# Shaping a minibinder against Mesorhizobium inorganic diphosphatase

A leucine on a helix near the target's N terminus marks this site, with the starting binder's isoleucines gathered around it. Nearby runs a second target helix, rich in arginine. The target is inorganic diphosphatase from Mesorhizobium, and the binder is a three-helix protein of 74 residues.

Target sequence: MSSPGSSTATPTARSTISCLGSTSTSSSSRLWPKNTAYTTSKGRIRVVVETPRGTEAKLTYKPKKKLFEYTRPLPAGLAYPYDWGFLPSTLGDDGDALDGLVIHEAASAPGVVIKCDLLAALRVMQTENGETVRNDRYVFCPHKQDAHSESLLGENVPDRLRTEIEQFFLASVSGTDKQIEFEGWHDSSQALRNIHRAMRTFERKQRAAGV

Starting binder: SEAERIAEEIVSALREEASNLHDLIFRLLEAILELRELAEEASGEQRRLIREIGERISAVLDEAMREAEEEAAQ

All structures and outcomes here are computed predictions, untested in the laboratory.

## Design 1

Q: In binder helix 3, Q46 hydrogen-bonds to the backbone of target L20, while I50 and I53 rest against that leucine. What do Q46->R, I50->L and I53->T do?

A: They are predicted to be tolerated, without gain, so the starting design stays. R46 keeps the hydrogen bond and reaches target T23. L50 still covers the leucine, perhaps making up for T53, which only grazes it.

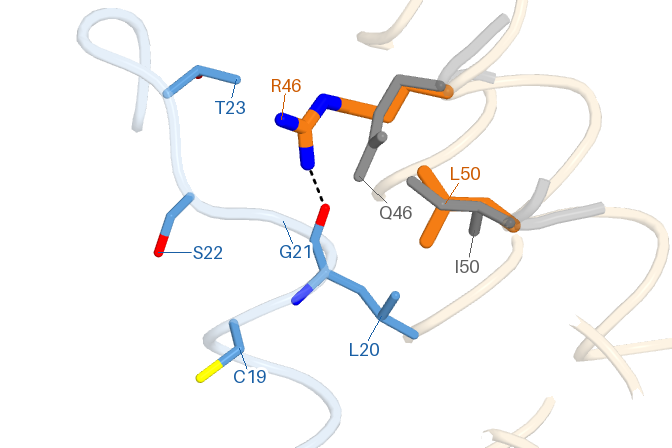
Q46->R and I50->L near target L20 and T23, with old side chains in gray, new ones in orange and target residues in blue. In every panel, a dashed line is a polar contact in that particular model; the text follows the consensus of the predictions, so the two can differ.

## Design 2

Q: Binder I53 touches target L20, and D62, further along helix 3, forms salt bridges with target R200 and R204. How do I53->Y and D62->R fare?

A: They are predicted to be severely damaging and are dropped. The binder cannot be placed reliably. Repulsion between R62 and the target arginines is plausible, although the bulky tyrosine may contribute.

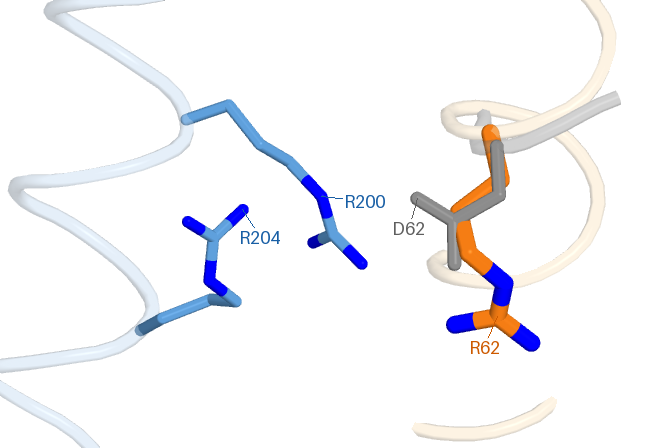
D62->R with target R200 and R204.

## Design 3

Q: In binder helix 2, E30 and L33 both touch target Y38, and E30 hydrogen-bonds to target T40. What follows from E30->Q and L33->F?

A: The modelled interface improves, making this the best design so far. Q30 only brushes the target, while F33 lies against target S89, M199 and E203. The larger ring may fill this space better, though neither replacement is tested alone.

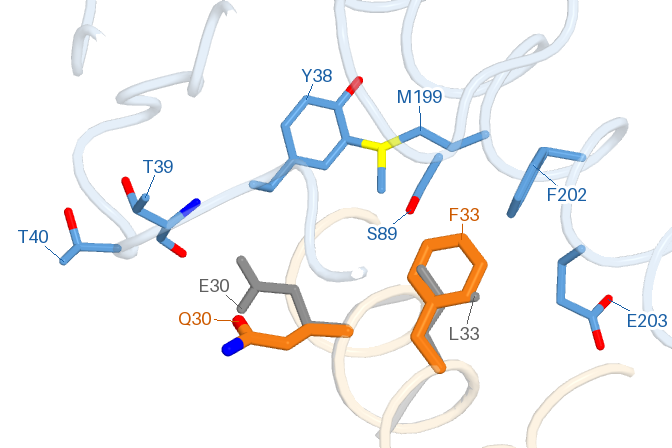
L33->F and E30->Q among target Y38, T40, S89, M199 and E203.

## Design 4

Q: Binder L29, in helix 2, contacts target Y38, H196 and M199. In helix 3, Q46 bonds to the target's L20 backbone and R51 skims target G210. What about L29->I, Q46->R and R51->E?

A: The combination is expected to hurt greatly and is discarded. No dependable pose emerges, so contacts cannot explain the result. Since R46 is tolerated in design 1, the branching of I29 and the charge reversal at 51 are likelier causes.

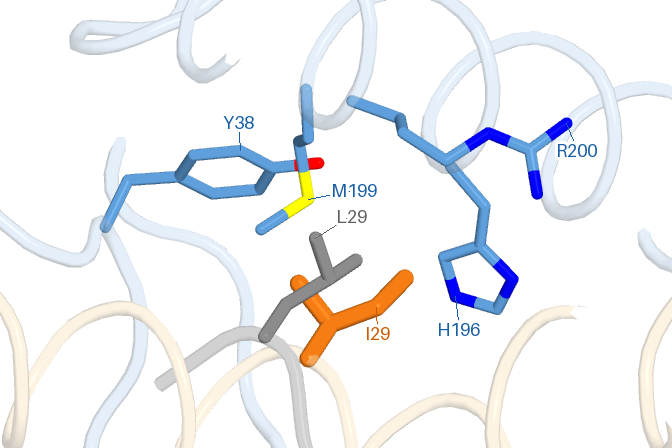
L29->I with target Y38, H196 and M199.

## Design 5

Q: In helix 3, binder Q46 hydrogen-bonds to the target's L20 backbone, and S58 to target R207. What happens with Q46->R and S58->A?

A: The pair is predicted to stabilize the complex and is carried forward. R46 retains the backbone bond, while A58 gives up the serine's bond. Elsewhere, binder H22 regains contact with target H196, and F26 with target I45 and M199, so better seating of helix 2 may be responsible.

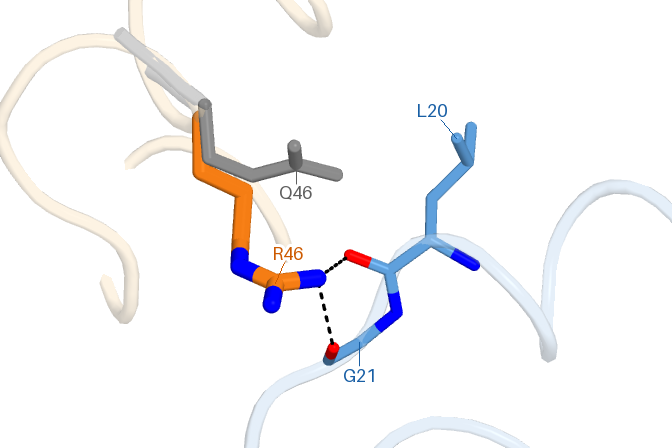
Q46->R beside target L20 and G21.

## Design 6

Q: In helix 2, binder H22 touches target L192, R193 and H196, and F26 covers a patch including target I45 and M199. A59, in helix 3, has no lasting partner. What comes of H22->N, F26->R and A59->D?

A: They are predicted to be highly advantageous, and all are kept. N22 touches target L192, R26 lies along target Y38 and G43, and binder Q30 gains a bond to the target's T40 backbone. D59 makes no steady contact, though its charge may suit the arginine-rich target helix. The credit cannot be divided.

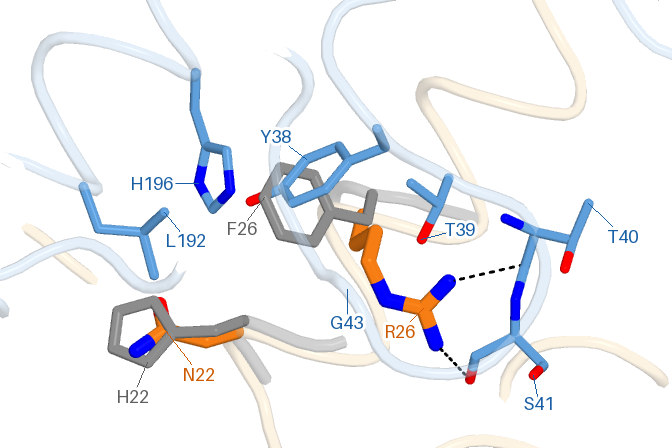
F26->R and H22->N near target Y38, G43, L192 and H196.

## Design 7

Q: In helix 3, binder R51 now hydrogen-bonds to the backbone of target G210, and E55 leans on target R207. How do R51->E and E55->D affect the complex?

A: The modelled interface deteriorates sharply, and neither is retained. The binder shifts, E51 loses contact, and Q30 loses its bonds to the target backbone. D55 pairs with target R207 but approaches target E203, so repulsion may compound the lost hydrogen bonds.

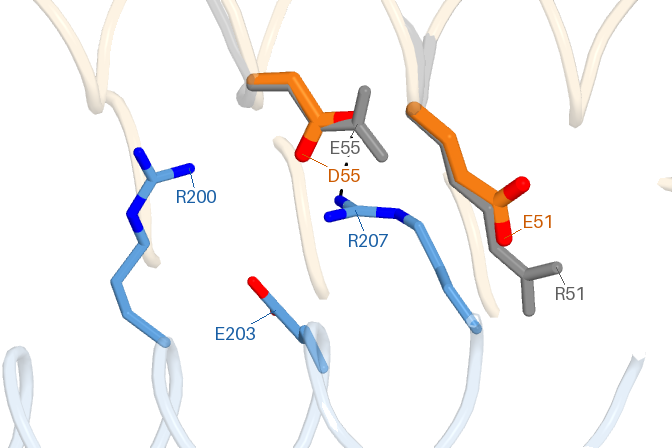
E55->D and R51->E with target R200, E203 and R207, the old binder overlaid on the new pose.

## Design 8

Q: In helix 2, binder R26 touches target Y38 and G43, and F33 sits among target T36, S89, M199, F202 and E203. What do the reversions R26->F and F33->L bring?

A: They are predicted to destabilize the complex greatly, so R26 and F33 stay. F26 finds target Y38, T39, T40 and M199, but L33 reaches only target E203, and binder Q30 loses its bonds to the target backbone. At least one of the replaced residues appears important for seating this helix.

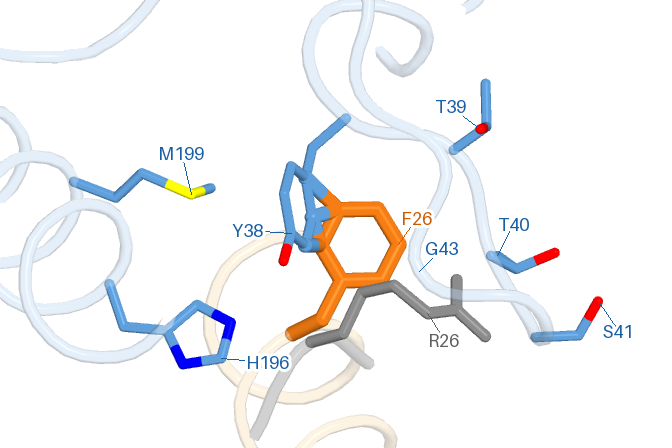
R26->F near target Y38, T39, T40 and M199.

## Design 9

Q: Binder A13, in helix 1, sits against target T12 and A13, while L61, in helix 3, grazes target R200. What is the effect of A13->F and L61->W?

A: They are expected to hurt and are left behind. F13 adds target P11, and W61 spreads over target H196, R197 and R200. However, binder I6 leaves target L20, and E17 loses its bond to the target backbone. The large rings may wedge neighbouring contacts apart.

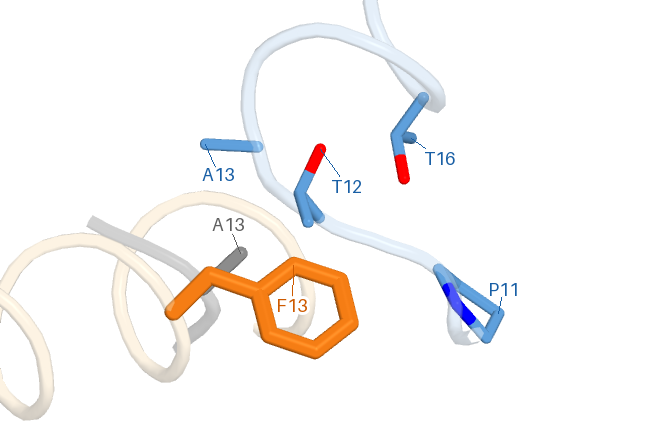
A13->F beside target P11, T12, A13 and T16.

## Design 10

Q: Binder E17, in helix 1, hydrogen-bonds to the backbone of target A13, and E34, in helix 2, touches target I17. What if E17->D and E34->N shorten both?

A: The modelled interface holds about level, and the best design so far is unchanged. D17 loses the bond and N34 scarcely reaches target I17, suggesting that neither contact is essential.

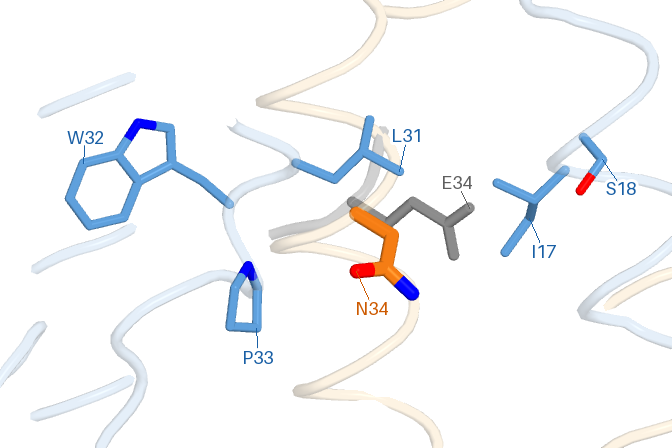
E34->N near target I17, S18 and W32.

## Design 11

Q: Binder A13 contacts target T12 and A13, E17 bonds to the latter's backbone, and D62 pairs with target R200 and R204. How do A13->L, E17->Q and D62->E turn out?

A: They are predicted to be very damaging and are not adopted. L13 adds target P11, Q17 loses the bond, and E62 keeps the salt bridges. Binder I6 again leaves target L20, as in design 9, which suggests crowding at position 13, though the longer E62 could also matter.

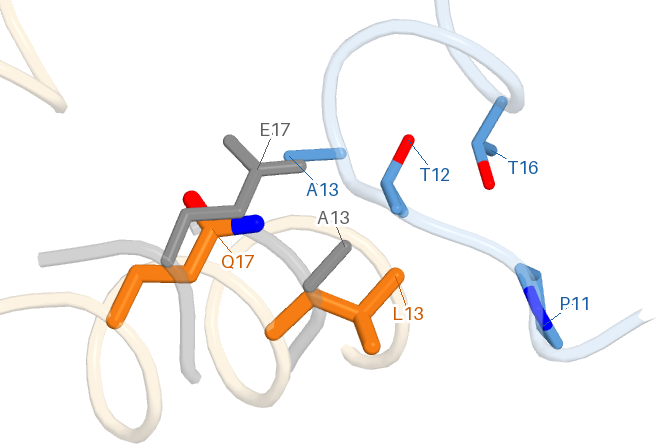
A13->L and E17->Q with target P11, T12 and A13.

## Design 12

Q: Binder I10, in helix 1, rests on target T16 and I17, while E37, in helix 2, just reaches target R30. What do I10->L and E37->D change?

A: The pair is predicted to be neutral and is not kept. L10 holds the same partners and adds target A13, and D37 brushes target W32, P33 and K34. Similar chemistry probably lets each stand in for the old residue.

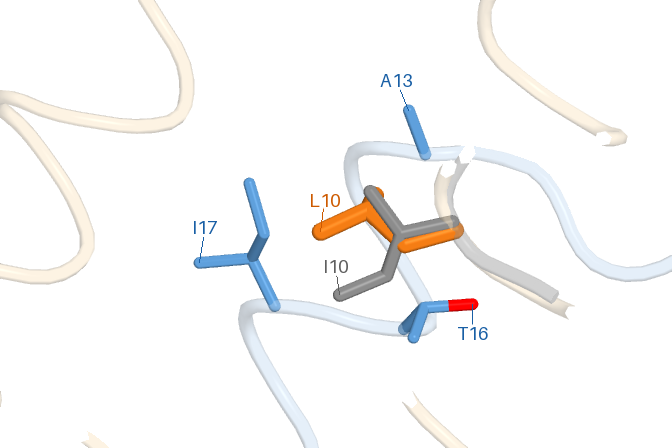
I10->L against target A13, T16 and I17.

## Design 13

Q: Binder I32, in helix 2, lies against target E203, and L61, in helix 3, lightly touches target R200. Where do I32->T and L61->A lead?

A: They are expected to help, giving a new best design so far. Both small side chains merely graze target H196, but the binder moves. N22 now hydrogen-bonds to target R193, R26 meets target L153, and F33 settles among target I45, L152, L192 and M199. Removing bulk may allow this arrangement.

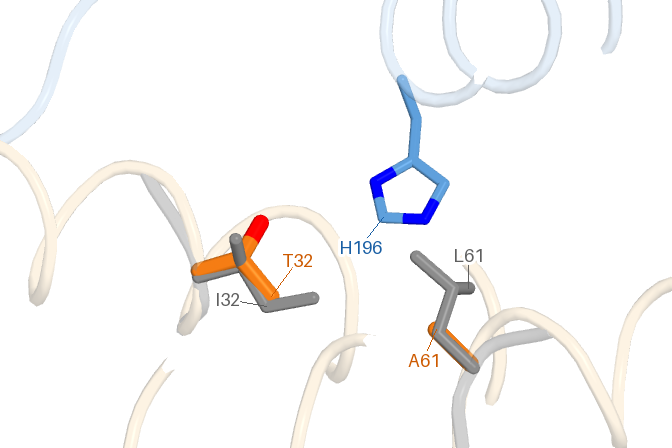
I32->T and L61->A near target H196, the old binder overlaid on the new pose.

## Design 14

Q: In helix 3, binder R46 bonds to the backbone of target L20 and S22, and A58 rests on target R200. What results from R46->T and A58->D?

A: The modelled interface deteriorates greatly, so both are rejected. T46 loses contact, and binder I10 and L35 leave target I17. D58 gains a salt bridge with target R200 but sits near target E203. Lost anchoring and repulsion may together outweigh the new bridge.

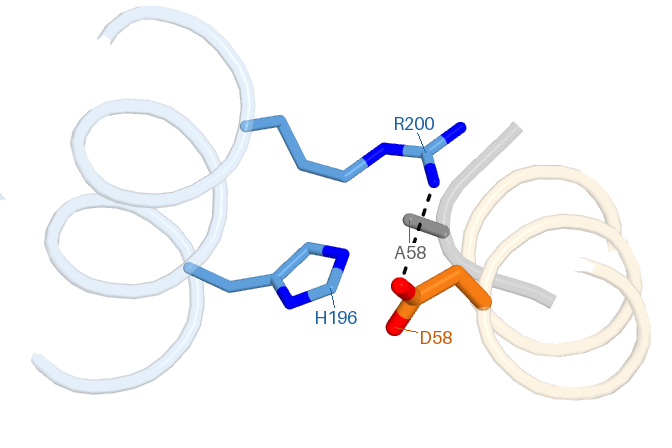
A58->D beside target H196 and R200.

## Design 15

Q: In helix 2, binder E37 bonds to the target's G43 backbone and pairs with target R46 and K115. Binder E40 also pairs with target R46. What about E37->W and E40->S?

A: They are predicted to be tolerated, and the best design so far stands. The salt bridges vanish and S40 has no steady partner, but W37 lies on target K42 and G43. That packing, with a new bond from binder E34 to the target's G43 backbone, may compensate.

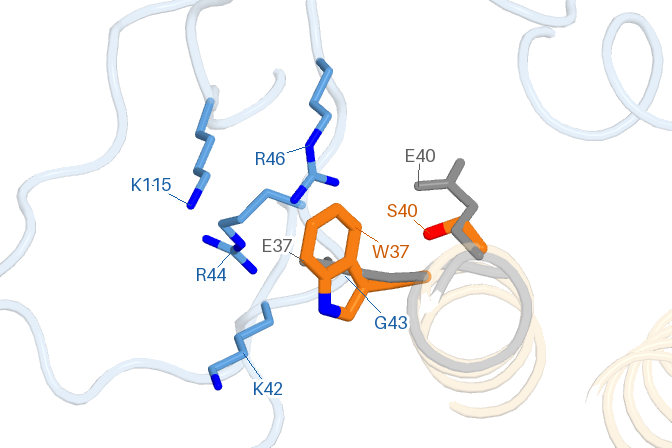
E37->W and E40->S near target K42, G43, R46 and K115.

## Design 16

Q: Binder I10, in helix 1, contacts target T16 and I17, and E55, in helix 3, forms a salt bridge with target R207. How do I10->Y and E55->W fare?

A: They are expected to make little difference and are not taken up. Y10 has no lasting target contact, while W55 packs against target R207. Neither original interaction seems indispensable in this pose.

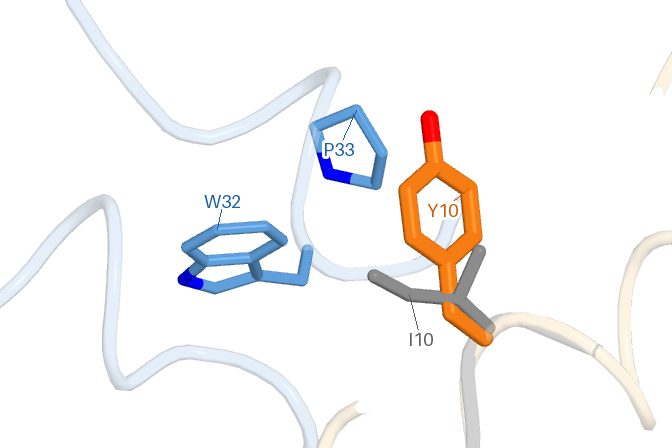
I10->Y with target W32 and P33, the old binder overlaid on the new pose.

## What the predictions favor

Design 13 is the best overall, with a confidently modelled interface predicted to be far better than the starting one. It carries H22->N, F26->R, E30->Q, I32->T, L33->F, Q46->R, S58->A, A59->D and L61->A.

Final binder: SEAERIAEEIVSALREEASNLNDLIRRLLQATFELRELAEEASGERRRLIREIGERIADVADEAMREAEEEAAQ

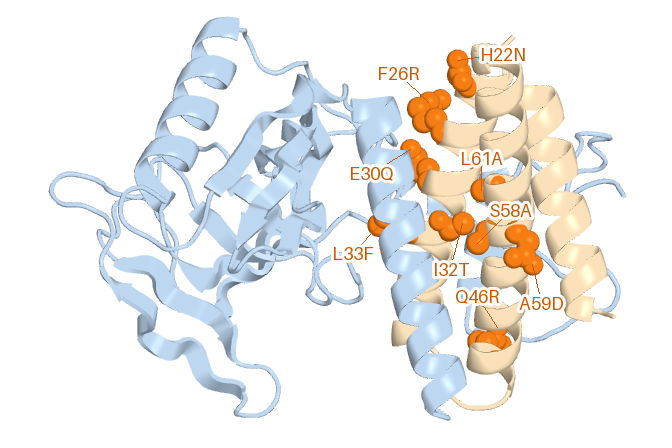
The final complex, with the target in pale blue, the binder in pale orange and side chains that differ from the start as orange spheres.

Because replacements come in groups, preferences at single positions are inferences. The predictions favor aliphatic binder residues at 6, 50 and 53 around target L20, with binder R46 reaching the adjacent backbone. In helix 2, they favor L29 against target L192 and H196, and aromatic F33 in the hydrophobic patch around target I45 and M199. Polar N22, R26 and Q30 line this face, with Q30 bonding to the target backbone.

In helix 3, acidic D59, D62 and E69 complement target R197, R200 and R204, while binder M65 covers target H196. Small side chains are favored at binder positions 13, 32, 58 and 61, whereas 10, 34, 37 and 40 appear permissive.

The predictions argue against bulk at binder position 13, charge reversal at 51 or 62, aspartate at 55 or 58 close to target E203, and giving up R26 and F33 together.